# Minibinder designs against methylmalonyl-CoA epimerase

The target was methylmalonyl-CoA epimerase from Actinomycetota.

Target sequence: MFAYNLHHVAIAVHDLDAALESHRLQYGIEASHREVVSSQGVEEAMLSIGGSSVQLLTPLSADSPVGRFLEKRGEGLHHIAYAVSDLEASLAHLAATGVRLIDTEPRIGGGGHRIAFVHPSSFGGTLIELVEVVR

Starting binder sequence: SRAIDVFYDLADEVLNEYPEVDVAKDFAALVKKRIEESGQLSDEEKEEVIAFLEEHPTMFFIYIYFANPRGLQ

The predicted pose of the binder on its target:
């Protein structure tokens, strides 16, 4: 099995605390996890819902990639993520079938999980992340 | 900052010139070369923006790719 779950939908926001309060007040959803991910220049919050999550991303600085994303695009969808059981095998399969990759090797993301991004040209400009959840 | 604005402009030029760039293999190297050759940055500024690029190379590609409507038009 390649992908076995929708791991999260990531949304870029200007103010993480304000976005968390909005979700709490409007939808009754609270953060299950918050983490500074310095390697990506963000703070993220995970809001668990139905066995998956909404991931809210806020930049650590305005000049970071997510900060510049917000400046150009405004708040909104950043990427979706699929949970995979074997990240190296998944990357090898995608490469072998001609899918362009941003990351050809796993890297460490939020929660210590192993991740890799797929090139957005593979799916009409949608950014897809693959996540191997650590046990 | 002005140096980081120049960096983003140079990275965008690289992606426009090489739209089929191998991201993992080549993108950061091409941007670094463009920075090193730039007449718009001091030597100190070049060191700053190269360090900035090397800190988050995947995330910089993602931003540059989406900064202009090249895959959605």
């Amino acid at each position: 099995m390649f992908a076995y779950n929708l791991h999260h939908v990531a949304i870029a926001v200007h103010d993480l605390d304000a976005a968390l309060e909005s979700h709490r007040l409007q939808y009754g959803i609270e953060a299950s996890h918050r983490e500074v991910v310095s390697s990506q220049g963000v703070e993220e919050a995970m809001l668990s819902i139905g066995g998956s999550s909404v991931q809210l991303l806020t930049p650590l600085s305005a000049d970071s990639p997510v900060g510049r994303f917000l400046e150009k695009r405004g708040e909104g969808l950043h990427h979706i993520a699929y949970a995979v059981s074997d990240l190296e095998a998944s990357l090898a399969h995608l490469a072998a079938t001609g899918v362009r990759l941003i990351d050809t090797e796993p890297r460490i993301g939020g929660g210590g999980h192993r991740i890799a991004f797929v090139h957005p040209s593979s799916f009409g400009g949608t950014l897809i992340e693959l996540v191997e959840v650590v046990r | 900052s002005r140096a980081i604005d120049v960096f983003y402009d140079l990275a965008d030029e690289v992606l426009n010139e090489y739209p089929e760039v191998d991201v993992a293999k080549d993108f950061a190297a091409l941007v670094k070369k463009r920075i090193e050759e730039s007449g718009q940055l001091s030597d100190e500024e070049k060191e700053e923006v190269i360090a900035f690029l090397e800190e988050h190379p995947t995330m910089f590609f993602i931003y540059i790719y989406f900064a202009n409507p090249r895959g959605l038009q």

All structures and binding effects described here were predicted by computation, and none was measured.

## Design 1: Phe60Val

Phe60, in binder helix 4, rested against target Pro65 and was swapped for valine. Predicted affinity rose sharply. Val60 only grazed Pro65, while binder Thr58 gained a contact with target Phe117. The bulky ring may have kept the helix from settling against the target. This design became the parent sequence.

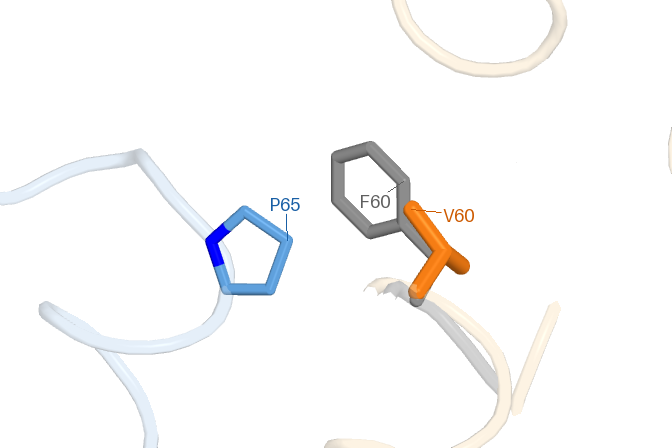
Phe60Val beside target Pro65, with the old side chain in gray, the new one in orange and the target in blue. Here and below, any dashes link polar atoms that lie close in one sampled model; only those that persist from model to model count as bonds in the text.

## Design 2: Tyr63Glu

Glutamate replaced Tyr63, a helix 4 residue lying against target Pro65, Arg68 and Phe69. Predicted affinity fell, and the parent sequence was kept. Glu63 still touched Pro65 and Phe69 and hydrogen-bonded to target His78, but the Arg68 contact disappeared, as did binder Tyr8's bond to target Asp63. A charge was probably a poor substitute for a ring on this largely nonpolar patch.

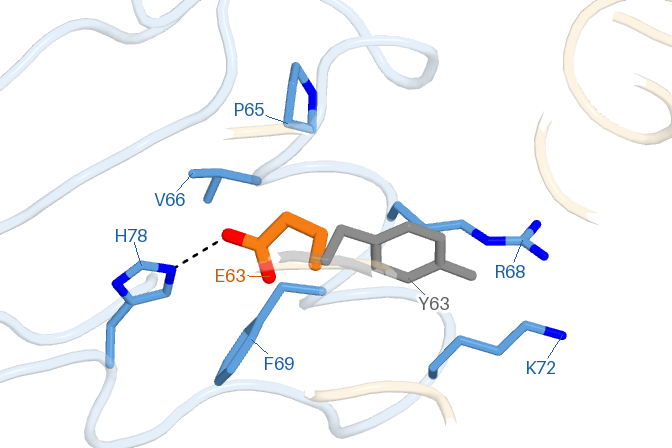
Tyr63Glu among target Pro65, Arg68, Phe69 and His78.

## Design 3: Tyr8Arg

In helix 1, Tyr8 hydrogen-bonded to the backbone of target Asp63 and leaned on target Arg68. Swapping it for arginine brought a large fall in predicted affinity, and the swap was dropped. The binder could not be placed reliably, so there were no new contacts to interpret. Loss of the hydrogen bond and repulsion from Arg68 were both plausible causes.

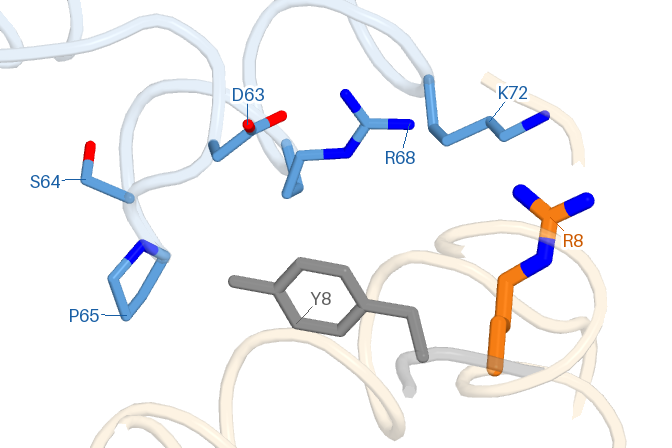
Tyr8Arg with target Asp63, Ser64, Pro65 and Arg68.

## Design 4: Phe52Lys and Tyr63Trp

Phe52 in helix 3, which skimmed target Asp63, Ser64 and Pro65, became lysine. Tyr63, against target Pro65, Arg68 and Phe69, became tryptophan. Predicted affinity fell steeply, and neither swap was kept.

Lys52 made no lasting contact. Trp63 left Arg68 and reached target Leu57, Val66 and His78, while binder His56, Thr58 and Met59 each lost an interaction. The larger ring may have displaced helix 4, though its effect could not be separated from the lysine's.

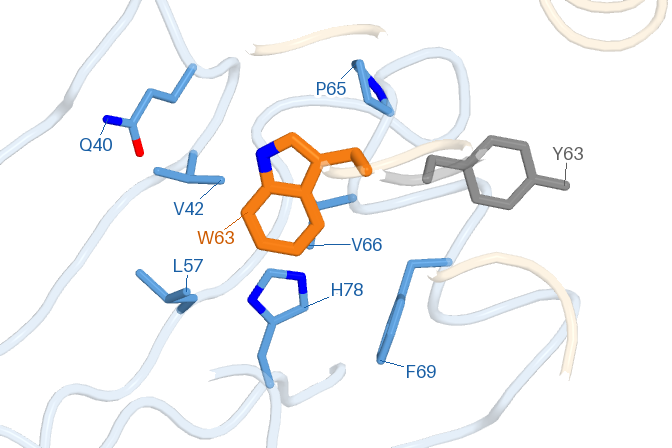
Tyr63Trp among target Leu57, Pro65, Val66, Phe69 and His78.

## Design 5: Glu20Asp and Asp22Ser

Both swaps lay in the loop between binder helices 1 and 2, where Glu20 formed a salt bridge with target Arg100 and Asp22 had no stable partner. Predicted affinity rose, and the pair entered the parent sequence.

Asp20 hydrogen-bonded to Arg100 through its backbone. Ser22 touched target Arg100 and His119 and bonded to the backbone of target Leu101, while binder Ala24 gained a backbone-to-backbone hydrogen bond with target Ile102. A better-seated loop may have outweighed the lost salt bridge, but neither swap was tested alone.

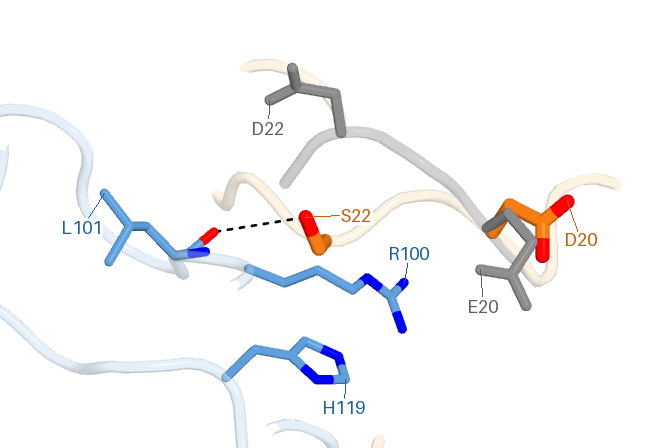
Glu20Asp and Asp22Ser near target Arg100, Leu101 and His119, with the old binder overlaid on the new pose.

## Design 6: Tyr65Ile

Isoleucine replaced Tyr65, which contacted target His119 and Pro120 from helix 4. The result was a rise in predicted affinity, and the swap was carried forward. Ile65 kept both partners and added target Ile102, and binder Leu72 came to rest on target Pro120 and Gly125, although binder Ser22 lost its hydrogen bond. The compact aliphatic side chain probably fitted better and let the binder's tail approach.

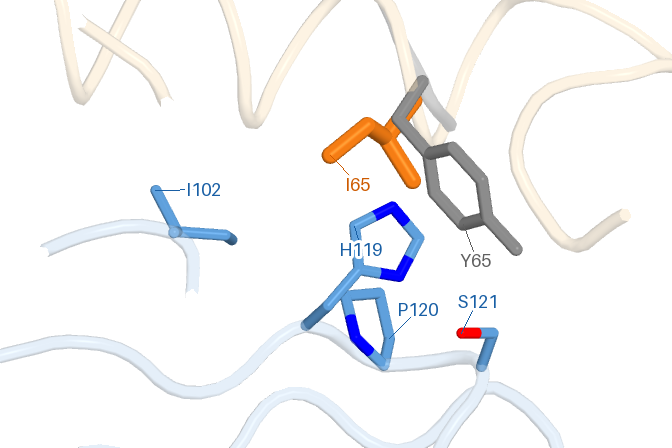
Tyr65Ile beside target Ile102, His119 and Pro120.

## Design 7: Ala24Tyr and Phe52Arg

Ala24 in helix 2, which touched target Ile102 and shared a backbone hydrogen bond with it, became tyrosine. Phe52, at the fringe of target Asp63 to Pro65, became arginine. Predicted affinity fell far below that of the parent sequence, which was retained.

Tyr24 preserved the Ile102 interactions and added target Asp103, whereas Arg52 found no steady partner. The contacts did not explain so large a fall.

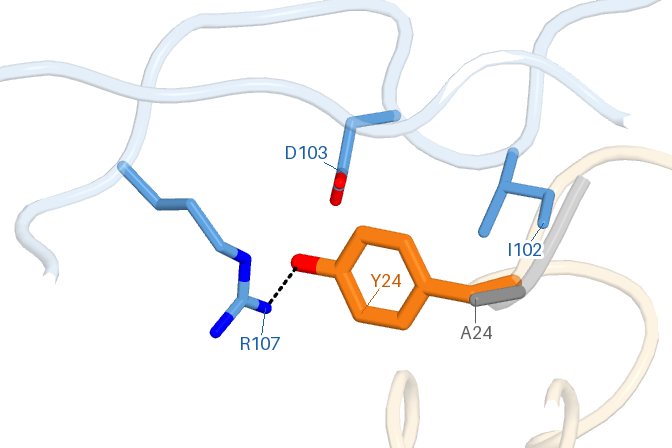
Ala24Tyr with target Ile102, Asp103 and Arg107.

## Design 8: Tyr8Phe and Ala24Met

These swaps removed the Tyr8 hydroxyl, which bonded to the backbone of target Asp63, and lengthened Ala24 beside target Ile102. A large fall in predicted affinity followed, and both were discarded.

Phe8 still lay against target Arg68 but could not make the hydrogen bond, and binder Tyr63 lost touch with target Pro65. Met24 kept alanine's contacts. The missing bond was a likely contributor, though bulk at position 24 may also have mattered.

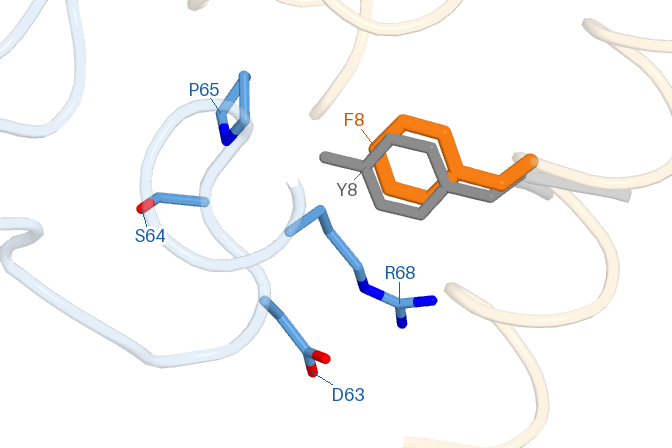
Tyr8Phe near target Asp63, Ser64, Pro65 and Arg68.

## Design 9: Ile62Leu

Ile62 in helix 4 sat against target Phe117 and Leu127 and was swapped for its isomer, leucine. Predicted affinity fell sharply, so isoleucine stayed. Leu62 touched the same residues and also target Ile102, leaving no lost contact to account for the result. The site may have required the particular shape of isoleucine, which branches closer to the backbone.

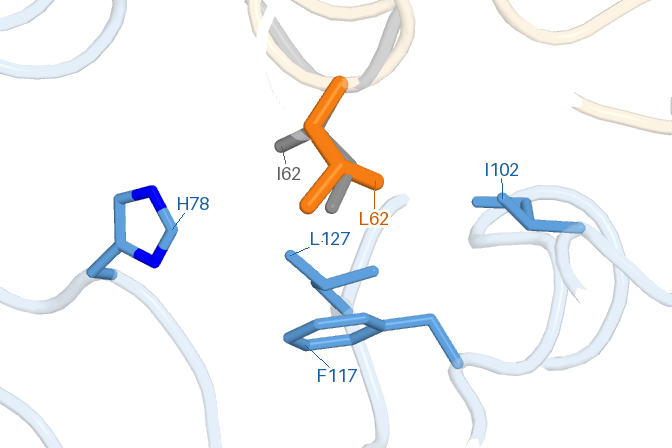
Ile62Leu among target His78, Ile102, Phe117 and Leu127.

## Design 10: His56Ser

His56, in the loop before helix 4, touched target Ser39 and hydrogen-bonded to its backbone. With serine in its place, predicted affinity was essentially unchanged, and the parent sequence stood. Ser56 kept the hydrogen bond without the packing, suggesting that the ring contributed little.

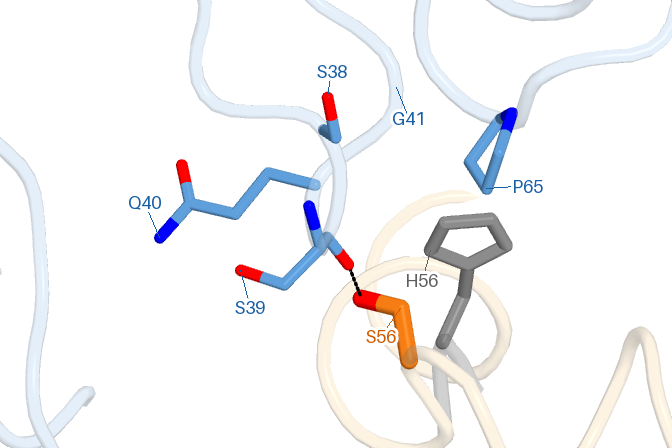
His56Ser beside target Ser38, Ser39 and Gln40.

## Design 11: Ala24Tyr and Phe52Leu

Tyrosine again replaced Ala24 at target Ile102, this time with leucine replacing Phe52, which brushed target Asp63 to Pro65. Predicted affinity fell, and the pair was set aside.

Tyr24 held on to Ile102 and extended to target Asp103 and Arg107, while Leu52 scarcely reached Asp63. Binder Thr58 lost its bond to Asp103 and its contact with target Phe117. Tyrosine may have intruded on Thr58's site, but the swaps were not isolated. The milder fall than in design 7 suggested that position 52 tolerated leucine better than arginine.

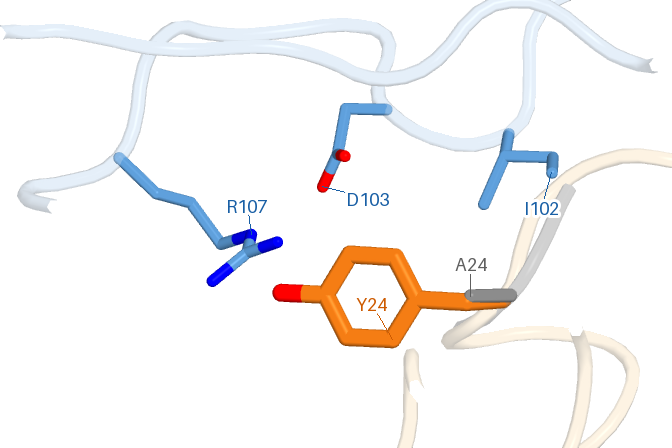
Ala24Tyr alongside target Ile102, Asp103 and Arg107.

## Design 12: Pro19Tyr

Pro19, in the loop after helix 1, made only glancing contact with target Arg100 and was swapped for tyrosine. Predicted affinity held level, and the swap was not adopted. Tyr19 was just as marginal, probably lying too far out for its ring to matter.

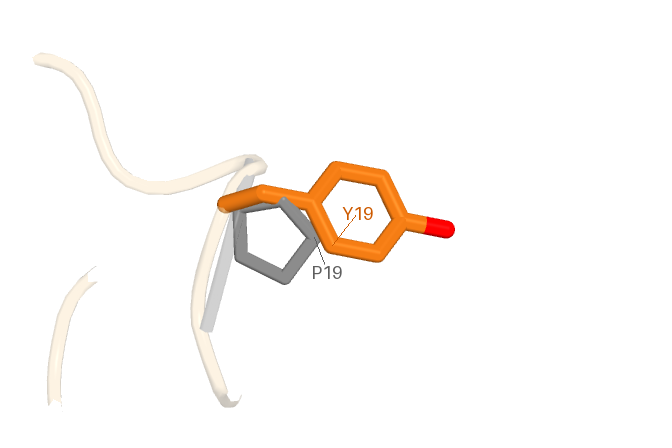
Pro19Tyr, with no target residue near enough to be drawn.

## Design 13: His56Tyr

Tyrosine took the place of His56, the loop residue bonded to the backbone of target Ser39. There was no appreciable change in predicted affinity, and histidine remained. Tyr56 gave up the hydrogen bond but spread across target Ser39, Gln40, Gly41 and Pro65. Either the wider contact compensated, or this position carried little weight.

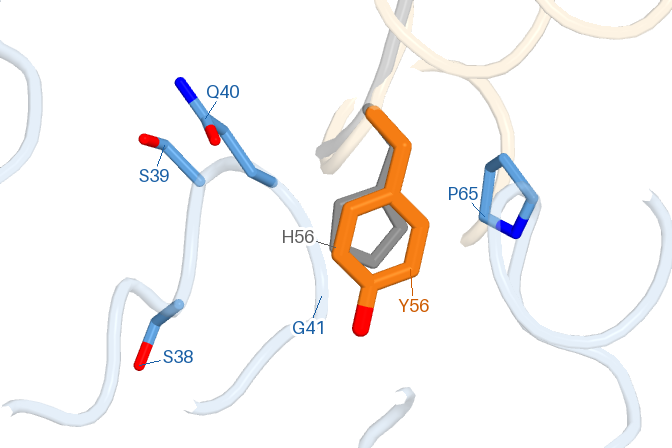
His56Tyr with target Ser39, Gln40, Gly41 and Pro65.

## Design 14: Val60Ala

Val60 in helix 4, lightly touching target Pro65, was trimmed to alanine. Predicted affinity stayed about the same, and the parent sequence kept valine. Ala60 also just grazed Pro65. This supported the idea that design 1 had benefited from removing the ring more than from anything specific to valine.

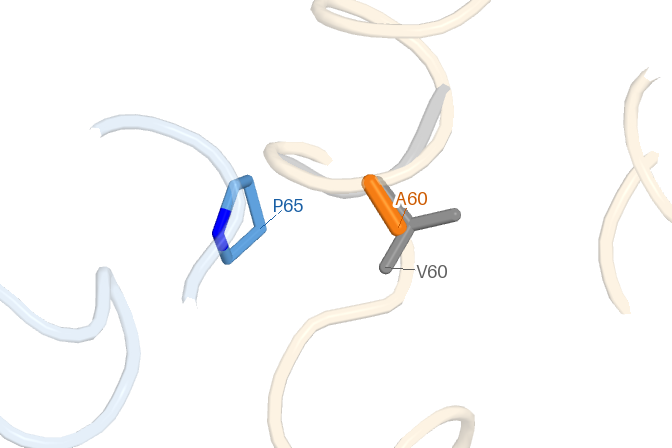
Val60Ala beside target Pro65.

## Design 15: Val21Ala and Val23Glu

In the loop before helix 2, Val21 bonded through its backbone to target Arg100, and Val23 rested on target Thr104. Swapping them for alanine and glutamate, respectively, left predicted affinity about where it was, and neither was carried forward.

Ala21 kept the backbone bond, which needed no particular side chain. Glu23 still touched Thr104 and added a hydrogen bond to it, perhaps offset by the cost of drawing a carboxylate out of water.

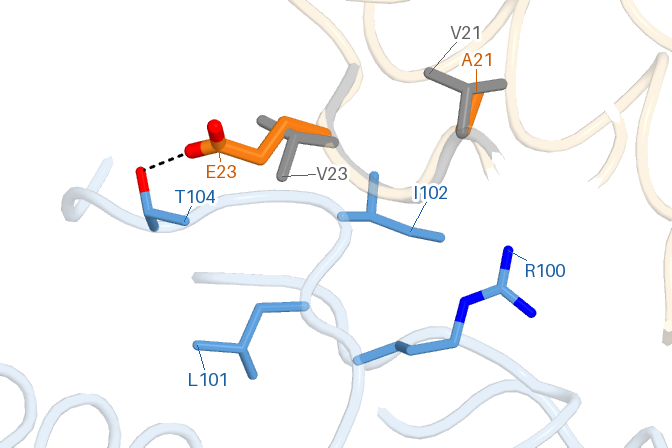
Val21Ala and Val23Glu near target Arg100, Leu101, Ile102 and Thr104.

## Design 16: Thr58Asp and Ile62Tyr

Both swaps were in helix 4. Thr58 hydrogen-bonded to target Asp103 and touched target Arg107 and Phe117, while Ile62 lay against target Phe117 and Leu127. Predicted affinity fell heavily, and the parent sequence was kept.

Asp58 formed a salt bridge with Arg107 but put its negative charge close to Asp103. Tyr62 kept isoleucine's partners and added target His78 and Ile102, as binder Ile65 lost its Ile102 contact. Charge repulsion, crowding or both could have been responsible.

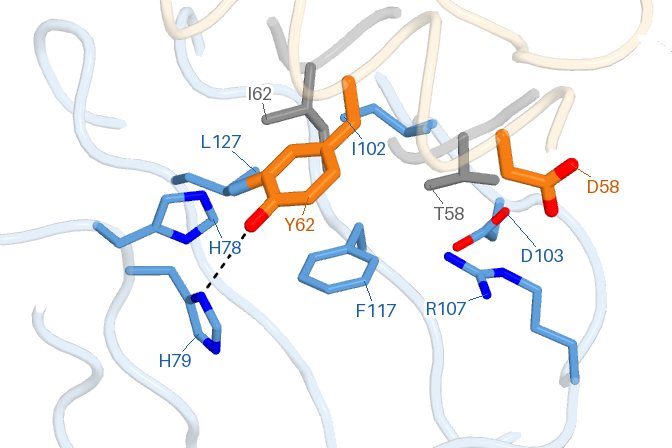
Thr58Asp and Ile62Tyr among target His78, Ile102, Asp103, Arg107, Phe117 and Leu127.

## Design 17: Tyr8Ile

Isoleucine replaced Tyr8, helix 1's link to target Arg68 and the backbone of target Asp63. Predicted affinity fell, so tyrosine was retained. Ile8 still touched Arg68 but made no hydrogen bond, and binder Phe61 and Ala67 lost contact with target Ile102 and Lys72, respectively. Together with designs 3 and 8, this pointed to a role for the tyrosine hydroxyl.

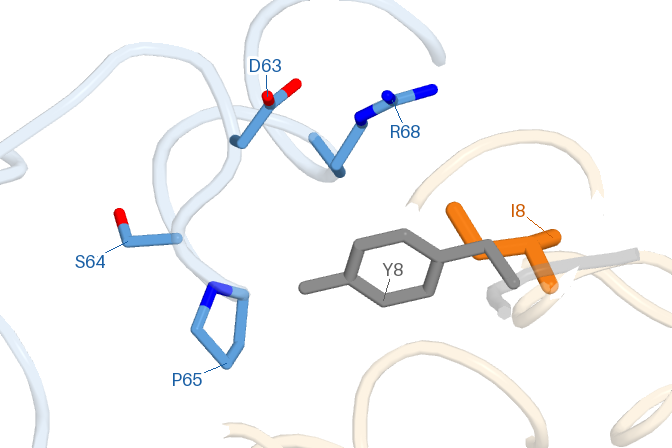
Tyr8Ile near target Asp63, Ser64, Pro65 and Arg68.

## Design 18: Ile65Leu and Leu72Ile

Ile65 in helix 4, against target Ile102, His119 and Pro120, became leucine. Leu72 in the tail, against target Pro120 and Gly125, became isoleucine. Predicted affinity hardly moved, and the parent sequence stood. Both new residues kept the same partners, suggesting that this patch was less selective about branching than the site around binder Ile62.

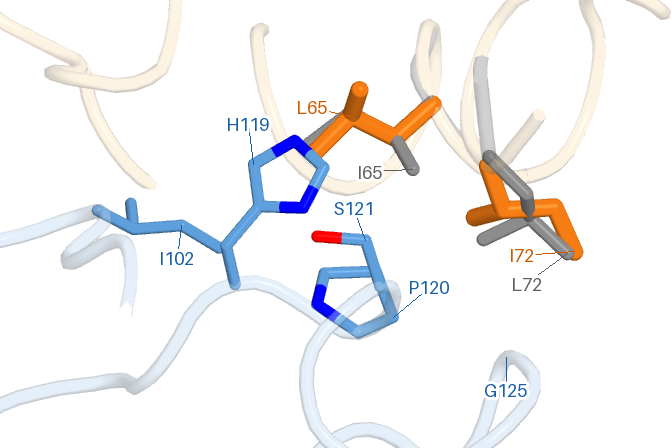
Ile65Leu and Leu72Ile with target Ile102, His119, Pro120 and Gly125.

## Final sequence and what the predictions favored

Design 6 was the best overall. It carried Glu20Asp, Asp22Ser, Phe60Val and Tyr65Ile, its interface was modelled with confidence, and its predicted affinity was far above that of the start.

Final binder sequence: SRAIDVFYDLADEVLNEYPDVSVAKDFAALVKKRIEESGQLSDEEKEEVIAFLEEHPTMVFIYIIFANPRGLQ

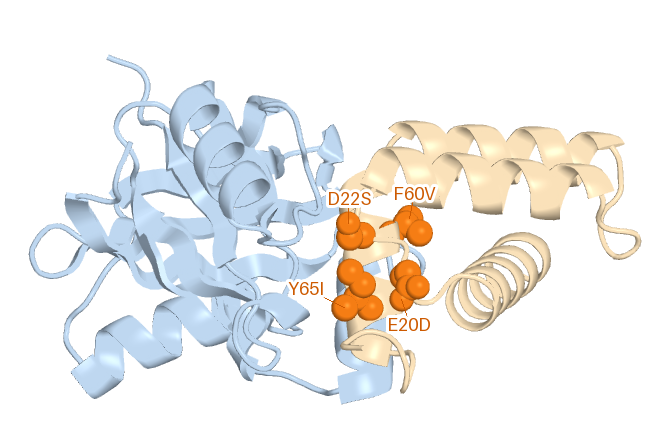
The final complex, with the target in pale blue, the binder in pale orange and the side chains that differ from the start as orange spheres.

The predictions favored a closely fitted, mostly nonpolar face on binder helix 4. That meant isoleucine at 62 against target Phe117 and Leu127, tyrosine at 63 against target Pro65, Arg68 and Phe69, and isoleucine or leucine at 65 against target Ile102, His119 and Pro120. Position 60 did best with a small side chain, valine or alanine.

Around that face, the favored design used hydrogen bonds: binder Tyr8 to the backbone of target Asp63, neutral Thr58 to target Asp103, and the binder backbone from 20 to 24, with Asp20 and Ser22 together, to target Arg100 and Ile102. Binder positions 19, 21, 23, 56 and 72 tolerated the swaps tried.

The predictions argued against restoring the rings at 60 and 65, replacing Tyr8 or Ile62, and putting glutamate at 63. Bulk at 24, positive charge at 52, aspartate at 58 and tryptophan at 63 also looked unfavorable, though they were tested only in pairs. Side chains that reached more of the target often accompanied lower predicted affinity, so fit appeared to matter more than reach.